Scientist: The target is a BrnT family toxin from Micromonosporaceae.

Target sequence: MGNRFSFTDEALGNLEVYAVSPTEVWQALRATHRVIRHLGDDAMVVYATTRRGRRLAVLLAEADHSDNDWDILSARELSDSEAKRYDEAVGRWRTRGGG

Starting minibinder sequence: MSEKIYRVYKSALRALEENLSPEAREFFRNALEYYKEKKDPSGLNLREFILLFADIIDDAPEKLSGEELKERFRKAYERVEELRRRRRRR

Predicted starting complex, target first:
């Protein structure tokens, strides 16, 4: 997929609060098994796992600039309940595809 | 500046309004006005709100109650405040 992503300055500050590195966000956005939640026409949340197994939610909005397709507005680790729902969704995909 | 995050919040709420009870819709609108009125300089509370909102509002057949939403809001707010306190204690 040819989508280009860029951090806003505010997003970088939010990542520090949540103790998430930009590298982990890039890993999540490039992950094979991503769950996408669309929030209208111009925003979405991507749920994915980093290489070390951290489960992240990444908030994206359509970019205001032509240099990228999406602005990264925030990212944080999933809560226990979010992770459970995410793991179940990914498991259904693998089971369905495998079965 | 938090102008973009306010637009994203409104867009998300509009996209999900039909899945919300009238009580939940009013709660989300009041929350937006509260954070606009109280100023949320980092937009951190609204970002956490949108992420929580996306997690708890989906294709599920049951609608969220106002009490469940208030409790999730309270927990999210407390988590953000705890993270801010830890950052200050570095």
């Amino acid at each position: 997929m040819g989508n280009r992503f860029s951090f806003t300055d505010e997003a970088l500050g939010n990542l520090e609060v949540y103790a998430v590195s930009p590298t982990e966000v890039w890993q999540a956005l490039r992950a094979t098994h991503r769950v996408i939640r669309h929030l209208g026409d111009d925003a979405m949340v991507v749920y994915a796992t980093t290489r070390r197994g951290r489960r992240l939610a990444v908030l994206l909005a359509e970019a205001d600039h032509s240099d990228n397709d999406w602005d990264i507005l925030s990212a944080r680790e999933l809560s226990d309940s979010e992770a459970k729902r995410y793991d179940e969704a990914v498991g259904r995909w693998r089971t369905r595809g495998g079965g | 500046m938090s102008e973009k995050i306010y637009r994203v919040y409104k867009s998300a709420l509009r996209a999900l309004e039909e899945n919300l009870s009238p009580e939940a819709r009013e709660f989300f609108r009041n929350a937006l006005e509260y954070y606009k009125e109280k100023k949320d300089p980092s937009g951190l509370n609204l970002r956490e709100f949108i992420l929580l909102f996306a997690d708890i509002i989906d294709d599920a057949p049951e609608k969220l109650s106002g009490e469940e939403l208030k409790e999730r809001f309270r927990k999210a707010y407390e988590r953000v405040e705890e993270l801010r306190r830890r950052r200050r204690r570095r």

Colleague: The structures and binding effects here are all computed, and would need experiments to confirm them.

Scientist: The binder's Asp55, in helix 3, forms a salt bridge with target Arg85 but lies against the similarly charged Glu82. In which direction does Asp55Trp push predicted binding?

Colleague: Downward. The mutant has no reliable modelled placement, so contacts can't explain the loss. Tryptophan may simply be too bulky here.

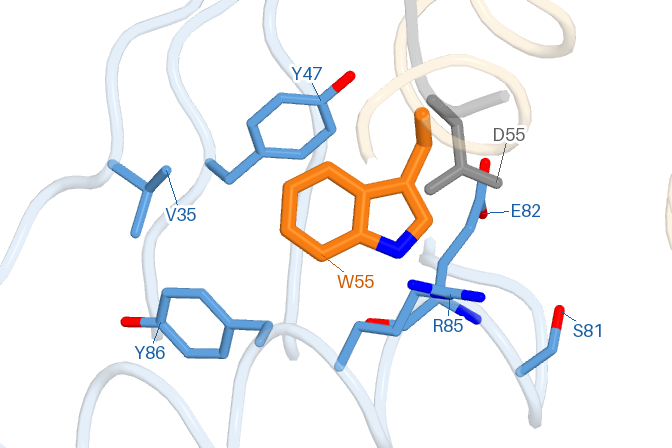
Asp55Trp near target Tyr47, Glu82 and Arg85, with the old side chain gray, the new one orange and target residues blue. Each close-up shows one of several predicted models, with close polar atoms joined by dashes; the text goes by what most predictions agree on, which may be fewer bonds.

Scientist: Ile5, in the binder's helix 1, only grazes target Leu59 and Leu73. Does Ile5Lys make it a less effective binder?

Colleague: Yes, far less effective by prediction, with no dependable docking arrangement. Placing a charge beside two leucines probably costs lysine its surrounding water without supplying a partner.

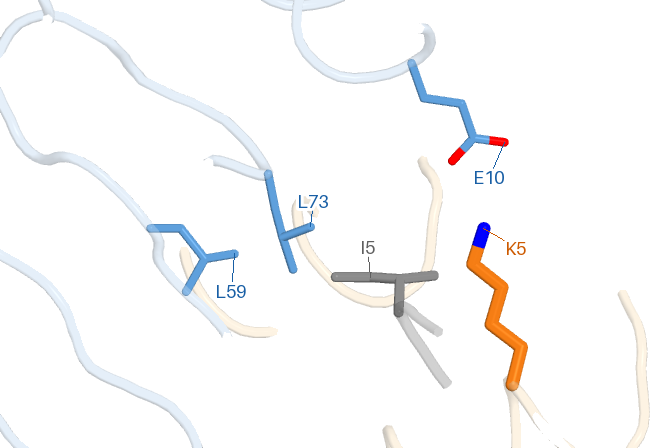
Ile5Lys, laid onto the earlier design's pose, near target Glu10, Leu59 and Leu73.

Scientist: Binder Arg47 pairs with target Glu10, rests on Leu59 and Ser74, and hydrogen-bonds to the Leu73 backbone. Binder Phe49 has no lasting target contact. Does Arg47Phe + Phe49Ile compromise binding relative to the start?

Colleague: No, it's a predicted improvement, and both changes are kept. Phe47 nestles against target Tyr18, Leu59, Ser74, Ala75 and Arg76, while Ile49 stays off the interface. Binder Leu16 and Phe53 now reach target Leu39, and binder Ile5 meets target Leu73. An aromatic ring plausibly suits this largely nonpolar pocket, though neither change is tested alone.

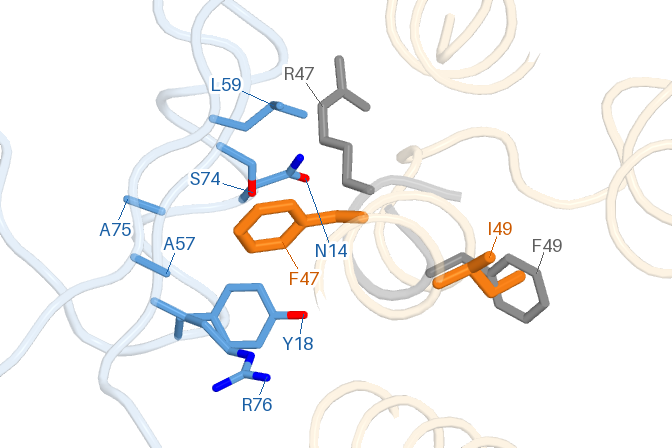
Arg47Phe + Phe49Ile with target Tyr18, Leu59, Ser74, Ala75 and Arg76.

Scientist: Binder Leu44 lies against target Asn14, Val17 and Tyr18, next to Phe47 in its pocket. Is Leu44Tyr + Phe47Met an upgrade?

Colleague: No, a predicted downgrade. Tyr44 packs against target Tyr18 and makes a backbone hydrogen bond to it, but leaves Asn14 and Val17. Met47 holds the pocket except for target Arg76. Either loss of coverage could be responsible.

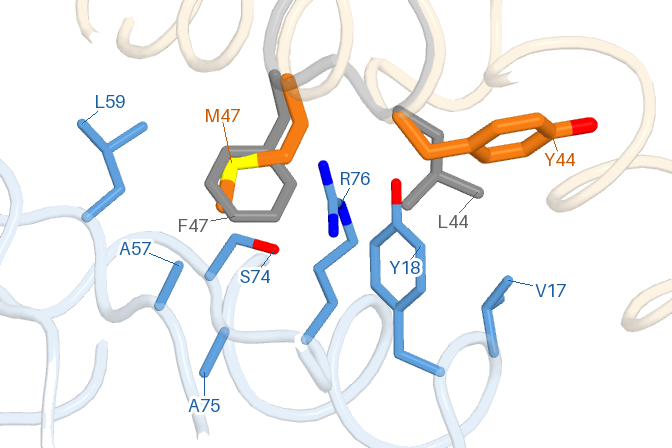
Leu44Tyr + Phe47Met with target Val17, Tyr18, Leu59 and Arg76.

Scientist: The binder's Phe47 and, in helix 4, Leu83 both touch target Tyr18. Which way does Phe47Gln + Leu83Ser push binding?

Colleague: Downward, in the model. Gln47 hydrogen-bonds to target Asn14 but retains only Ser74 from the ring's contacts, and Ser83 just brushes target Val17. The added polar bond probably can't repay the lost nonpolar packing.

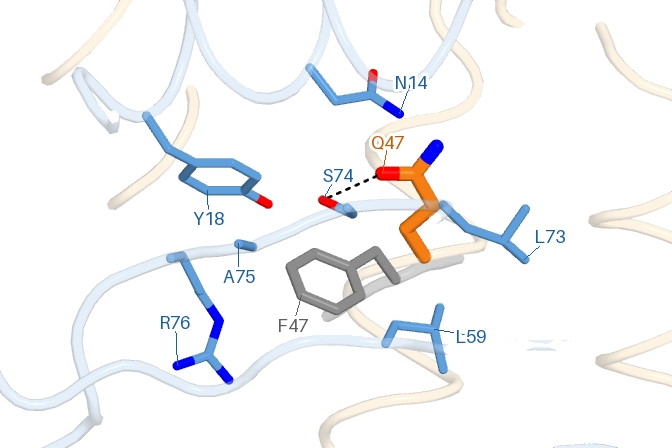
Phe47Gln with target Asn14, Tyr18, Leu59 and Ser74.

Scientist: Ala54, in the binder's helix 3, lightly touches target Arg37, Leu39, Val45 and Tyr47. Does Ala54Gly render the binder less effective?

Colleague: Yes, it's expected to bind less well. Gly54 skims only target Arg37, and binder Leu16 and Phe53 lose target Leu39. Removing the methyl group may leave a gap, and glycine also tends to loosen helices.

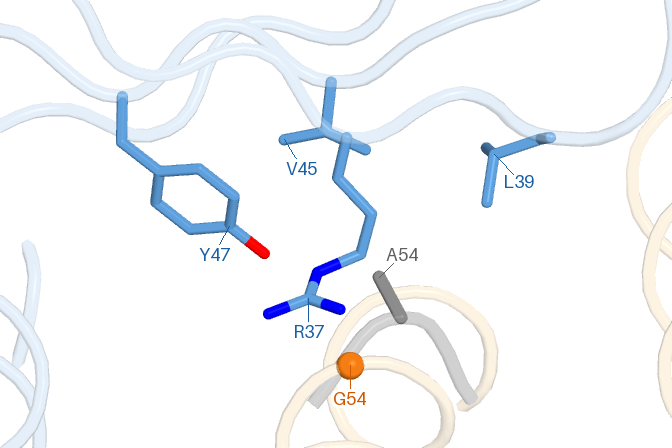
Ala54Gly with target Arg37, Leu39, Val45 and Tyr47.

Scientist: Binder Leu44 covers target Asn14, Val17 and Tyr18, and binder Ile50 sits on target Leu59. Does Leu44Ala + Ile50Leu compromise binding relative to the best design so far?

Colleague: Yes, predicted binding suffers. Leu50 keeps target Leu59 and adds Leu39, which binder Phe53 lets go, while Ala44 scarcely reaches target Asn14 and Tyr18. The shorter side chain at 44 is a plausible cause, but the two effects aren't separated.

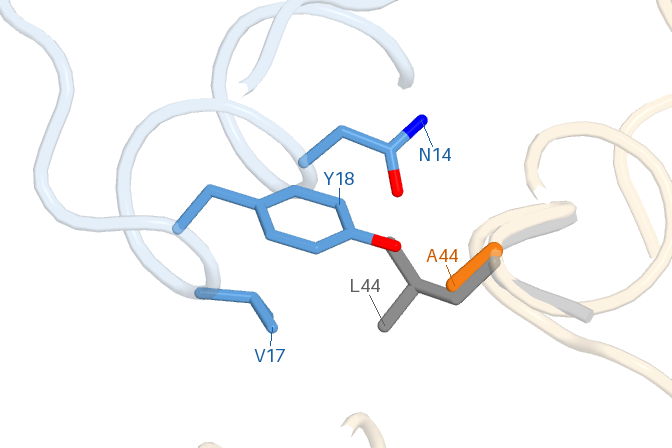
Leu44Ala with target Asn14, Val17 and Tyr18.

Scientist: Binder Asp55 still bridges to target Arg85, close to Glu82. Is Asp55Tyr an upgrade?

Colleague: No, more of a sidegrade in predicted binding, so aspartate stays. Tyr55 leans on target Arg85, giving up both the salt bridge and the repulsion from Glu82. These effects may roughly cancel, and the site seems to tolerate this ring better than the larger tryptophan.

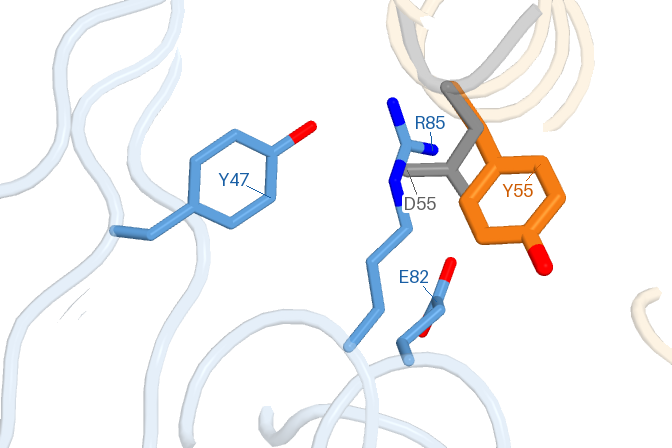
Asp55Tyr with target Tyr47, Glu82 and Arg85.

Scientist: Leu44Pro + Phe47Arg replaces two binder residues that share target Tyr18. In which direction does it push binding?

Colleague: Steeply downward, by prediction. Pro44 makes no persistent contact. Arg47 regains its salt bridge to target Glu10 but leaves Tyr18, and binder Ile5, Leu16 and Phe53 lose their packing on the target. The pair probably sacrifices too much nonpolar contact, and proline may also disturb helix 3.

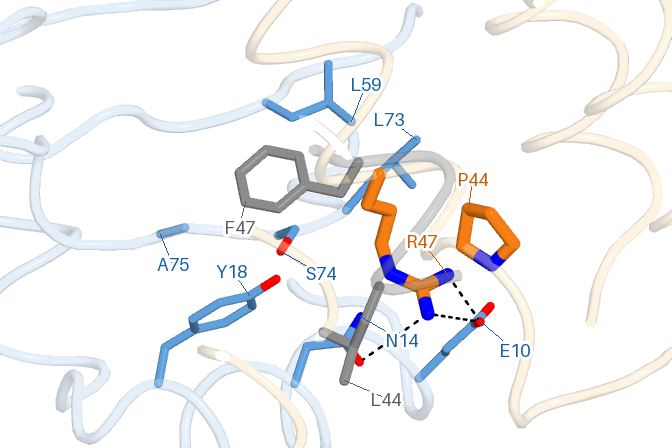
Leu44Pro + Phe47Arg with target Glu10, Asn14, Tyr18 and Leu59.

Scientist: Binder Leu83 rests against target Tyr18. Does Leu83Ala leave the binder less effective?

Colleague: No, more effective in the prediction, and the change is carried forward. Ala83 touches both target Val17 and Tyr18. A small nonpolar side chain may let helix 4 settle more comfortably against them.

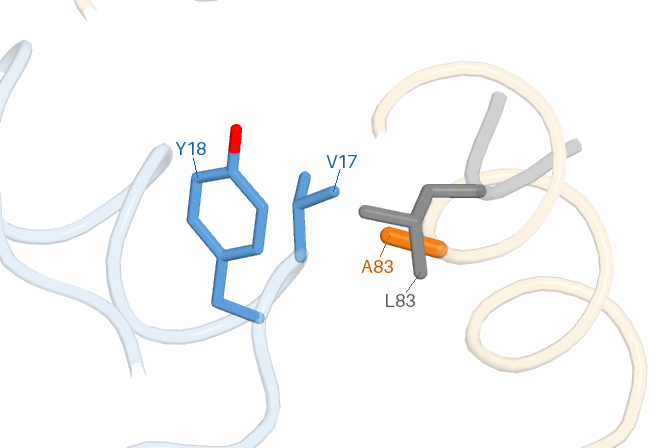
Leu83Ala with target Val17 and Tyr18.

Scientist: Binder Phe47 still fills the pocket of target Tyr18, Leu59, Ser74, Ala75 and Arg76. Does Phe47His compromise binding relative to the new best design?

Colleague: Yes, the computed loss is large. His47 hydrogen-bonds to target Asn14 and touches Leu73 and Ser74, abandoning the rest of the pocket. This single change suggests that a smaller, polar ring can't stand in for phenylalanine's hydrophobic surface.

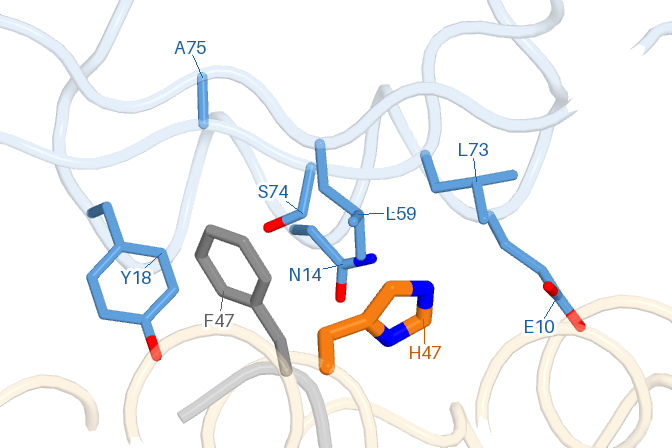
Phe47His with target Asn14, Tyr18, Leu59, Leu73 and Ser74.

Scientist: Binder Glu48 hydrogen-bonds to target Tyr18 and forms a salt bridge with Arg76. Binder Arg87 pairs with target Glu16 and touches Val17. Is Glu48Arg + Arg87Lys an upgrade?

Colleague: No, a major predicted downgrade, with no trustworthy bound structure. Putting a positive charge beside target Arg76 seems the likelier culprit, though the milder lysine change can't be cleared.

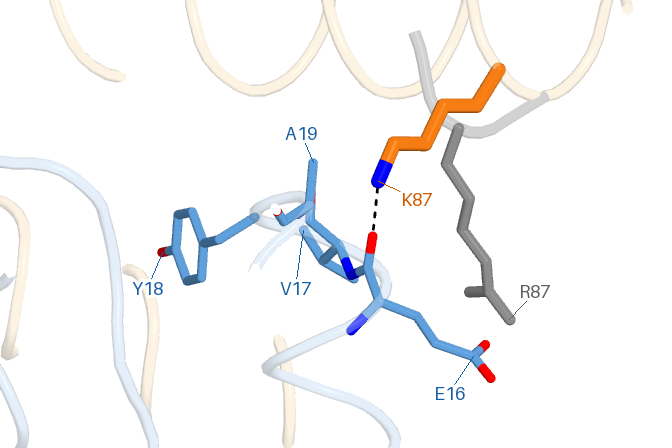
Arg87Lys with target Glu16, Val17 and Tyr18.

Scientist: Leu51, in the binder's helix 3, sits against target Val45, Ala57 and Arg76. Where does Leu51Asp send binding?

Colleague: Far downward in the model, which can't place this mutant with confidence. Burying a carboxylate against valine and alanine would likely be costly, even with an arginine nearby.

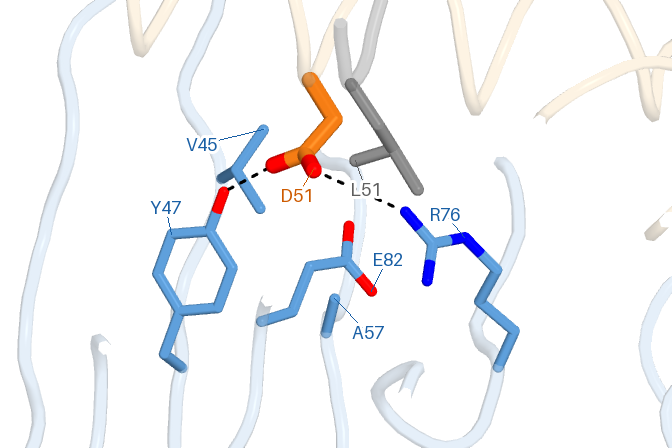
Leu51Asp with target Val45, Ala57 and Arg76.

Scientist: Arg87, in the binder's helix 4, has that salt bridge to target Glu16 and contact with Val17. Does Arg87Ala render the binder less effective?

Colleague: No, it's predicted to be more effective, so Ala87 is kept. It still touches target Val17, although the salt bridge goes and binder Ala83 loses its own contact with that valine. The contacts don't explain the gain. Perhaps an exposed salt bridge is worth little here, and compact, helix-friendly alanine fits more easily.

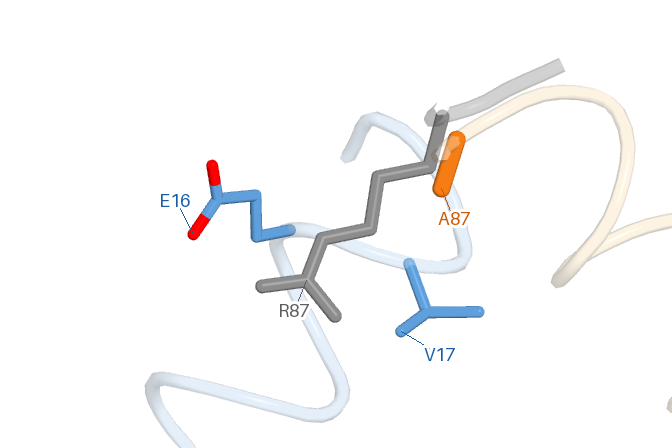
Arg87Ala with target Glu16 and Val17.

Scientist: Binder Ala54 grazes target Arg37, Leu39, Val45 and Tyr47, while binder Ala83 touches target Tyr18. Does Ala54Ser + Ala83Leu compromise binding relative to the best design so far?

Colleague: Yes, severely, according to the prediction. Ser54 gains a hydrogen bond to target Tyr47, and Leu83 meets target Val17 and Tyr18, so the contacts alone don't account for it. The mutant undoes the earlier helpful change at 83, and partly burying a hydroxyl at 54 may add a cost.

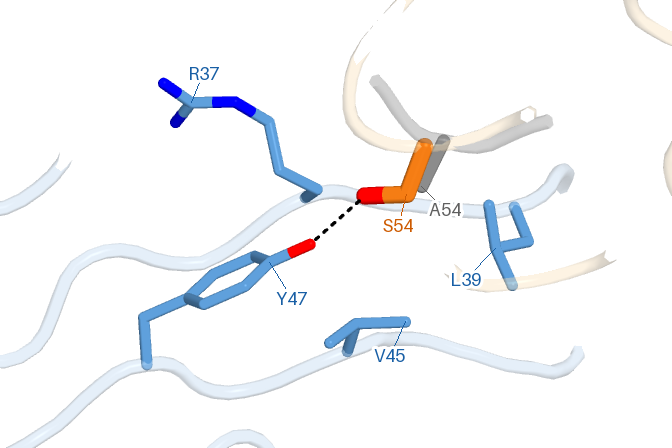
Ala54Ser with target Arg37, Leu39, Val45 and Tyr47.

Scientist: Gly66, in the binder's helix 4, has no regular contact with the target. Is Gly66Ala an upgrade?

Colleague: No, a computed sidegrade, and glycine stays. Ala66 is also clear of the target, which probably explains why the extra methyl makes little difference.

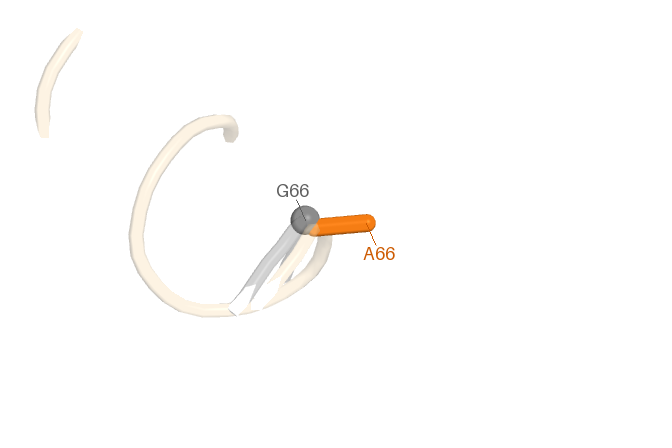
Gly66Ala, with no target residue close enough to be drawn.

Scientist: Binder Gly43, in the loop before helix 3, also lacks a stable target contact. In which direction does Gly43Pro push binding?

Colleague: Downward, as modelled. Pro43 reaches target Glu10, but binder Ser42 loses its backbone hydrogen bond to target Asn14. The loop may need glycine's flexibility to position that bond.

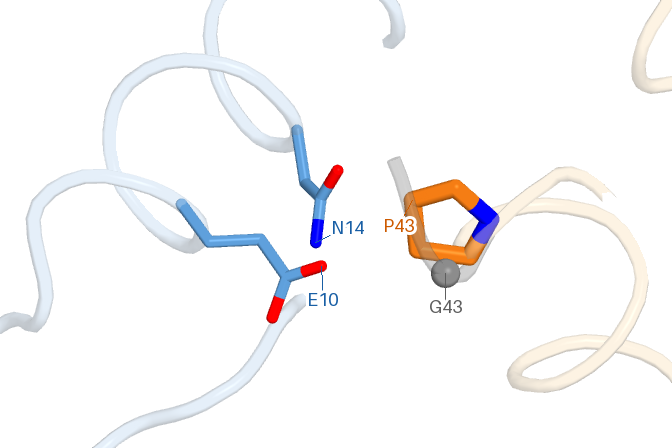
Gly43Pro with target Glu10 and Asn14.

Scientist: Binder Asp59, in the loop after helix 3, doesn't consistently touch the target. Does Asp59Glu make the binder less effective?

Colleague: Yes, less effective by prediction, so aspartate stays. The longer Glu59 only brushes target Arg85, which offers no clear explanation for the loss.

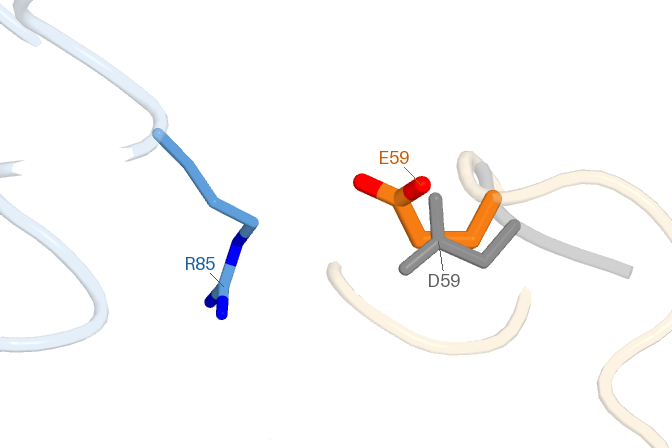
Asp59Glu with target Arg85.

Scientist: Which design comes out best overall?

Colleague: The one carrying Arg47Phe + Phe49Ile + Leu83Ala + Arg87Ala. Its predicted binding is far better than the starting design's, and its interface is modelled with confidence.

Final sequence: MSEKIYRVYKSALRALEENLSPEAREFFRNALEYYKEKKDPSGLNLFEIILLFADIIDDAPEKLSGEELKERFRKAYERVEEARRRARRR

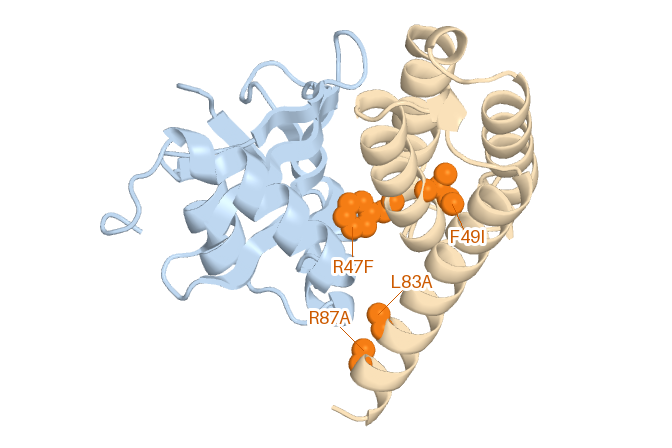
The whole final complex, with the target pale blue, the binder pale orange and side chains that differ from the start as orange spheres.

Scientist: So what does this target want from a binder?

Colleague: The predictions favor a nonpolar face on binder helix 3. That means Phe47 in the pocket between target Tyr18, Leu59 and Arg76, Leu44 over target Asn14, Val17 and Tyr18, and Leu51 against target Val45 and Ala57. Binder Ile50 covers target Leu59, binder Ile5 meets target Leu73, and binder Ala12, Leu16 and Phe53 gather around target Leu39.

Charged pairs border that face in the model: binder Glu48 with target Arg76, binder Asp58 with target Arg37, and binder Lys4 with target Asp64 and Asp71. Binder Asp55 pairs with target Arg85, though tyrosine does about as well there. Elsewhere the predictions favor small binder residues, with alanine at 54, 83 and 87 and glycine at 43.

They argue against a charge at binder positions 5 or 51, polar side chains at 47, tryptophan at 55 and glutamate at 59. Replacing Leu44 or reversing the charge at 48 also looks risky, though that evidence comes only from paired changes. Against this target, the predictions generally favor keeping well-fitted nonpolar packing over trading it for another hydrogen bond or salt bridge.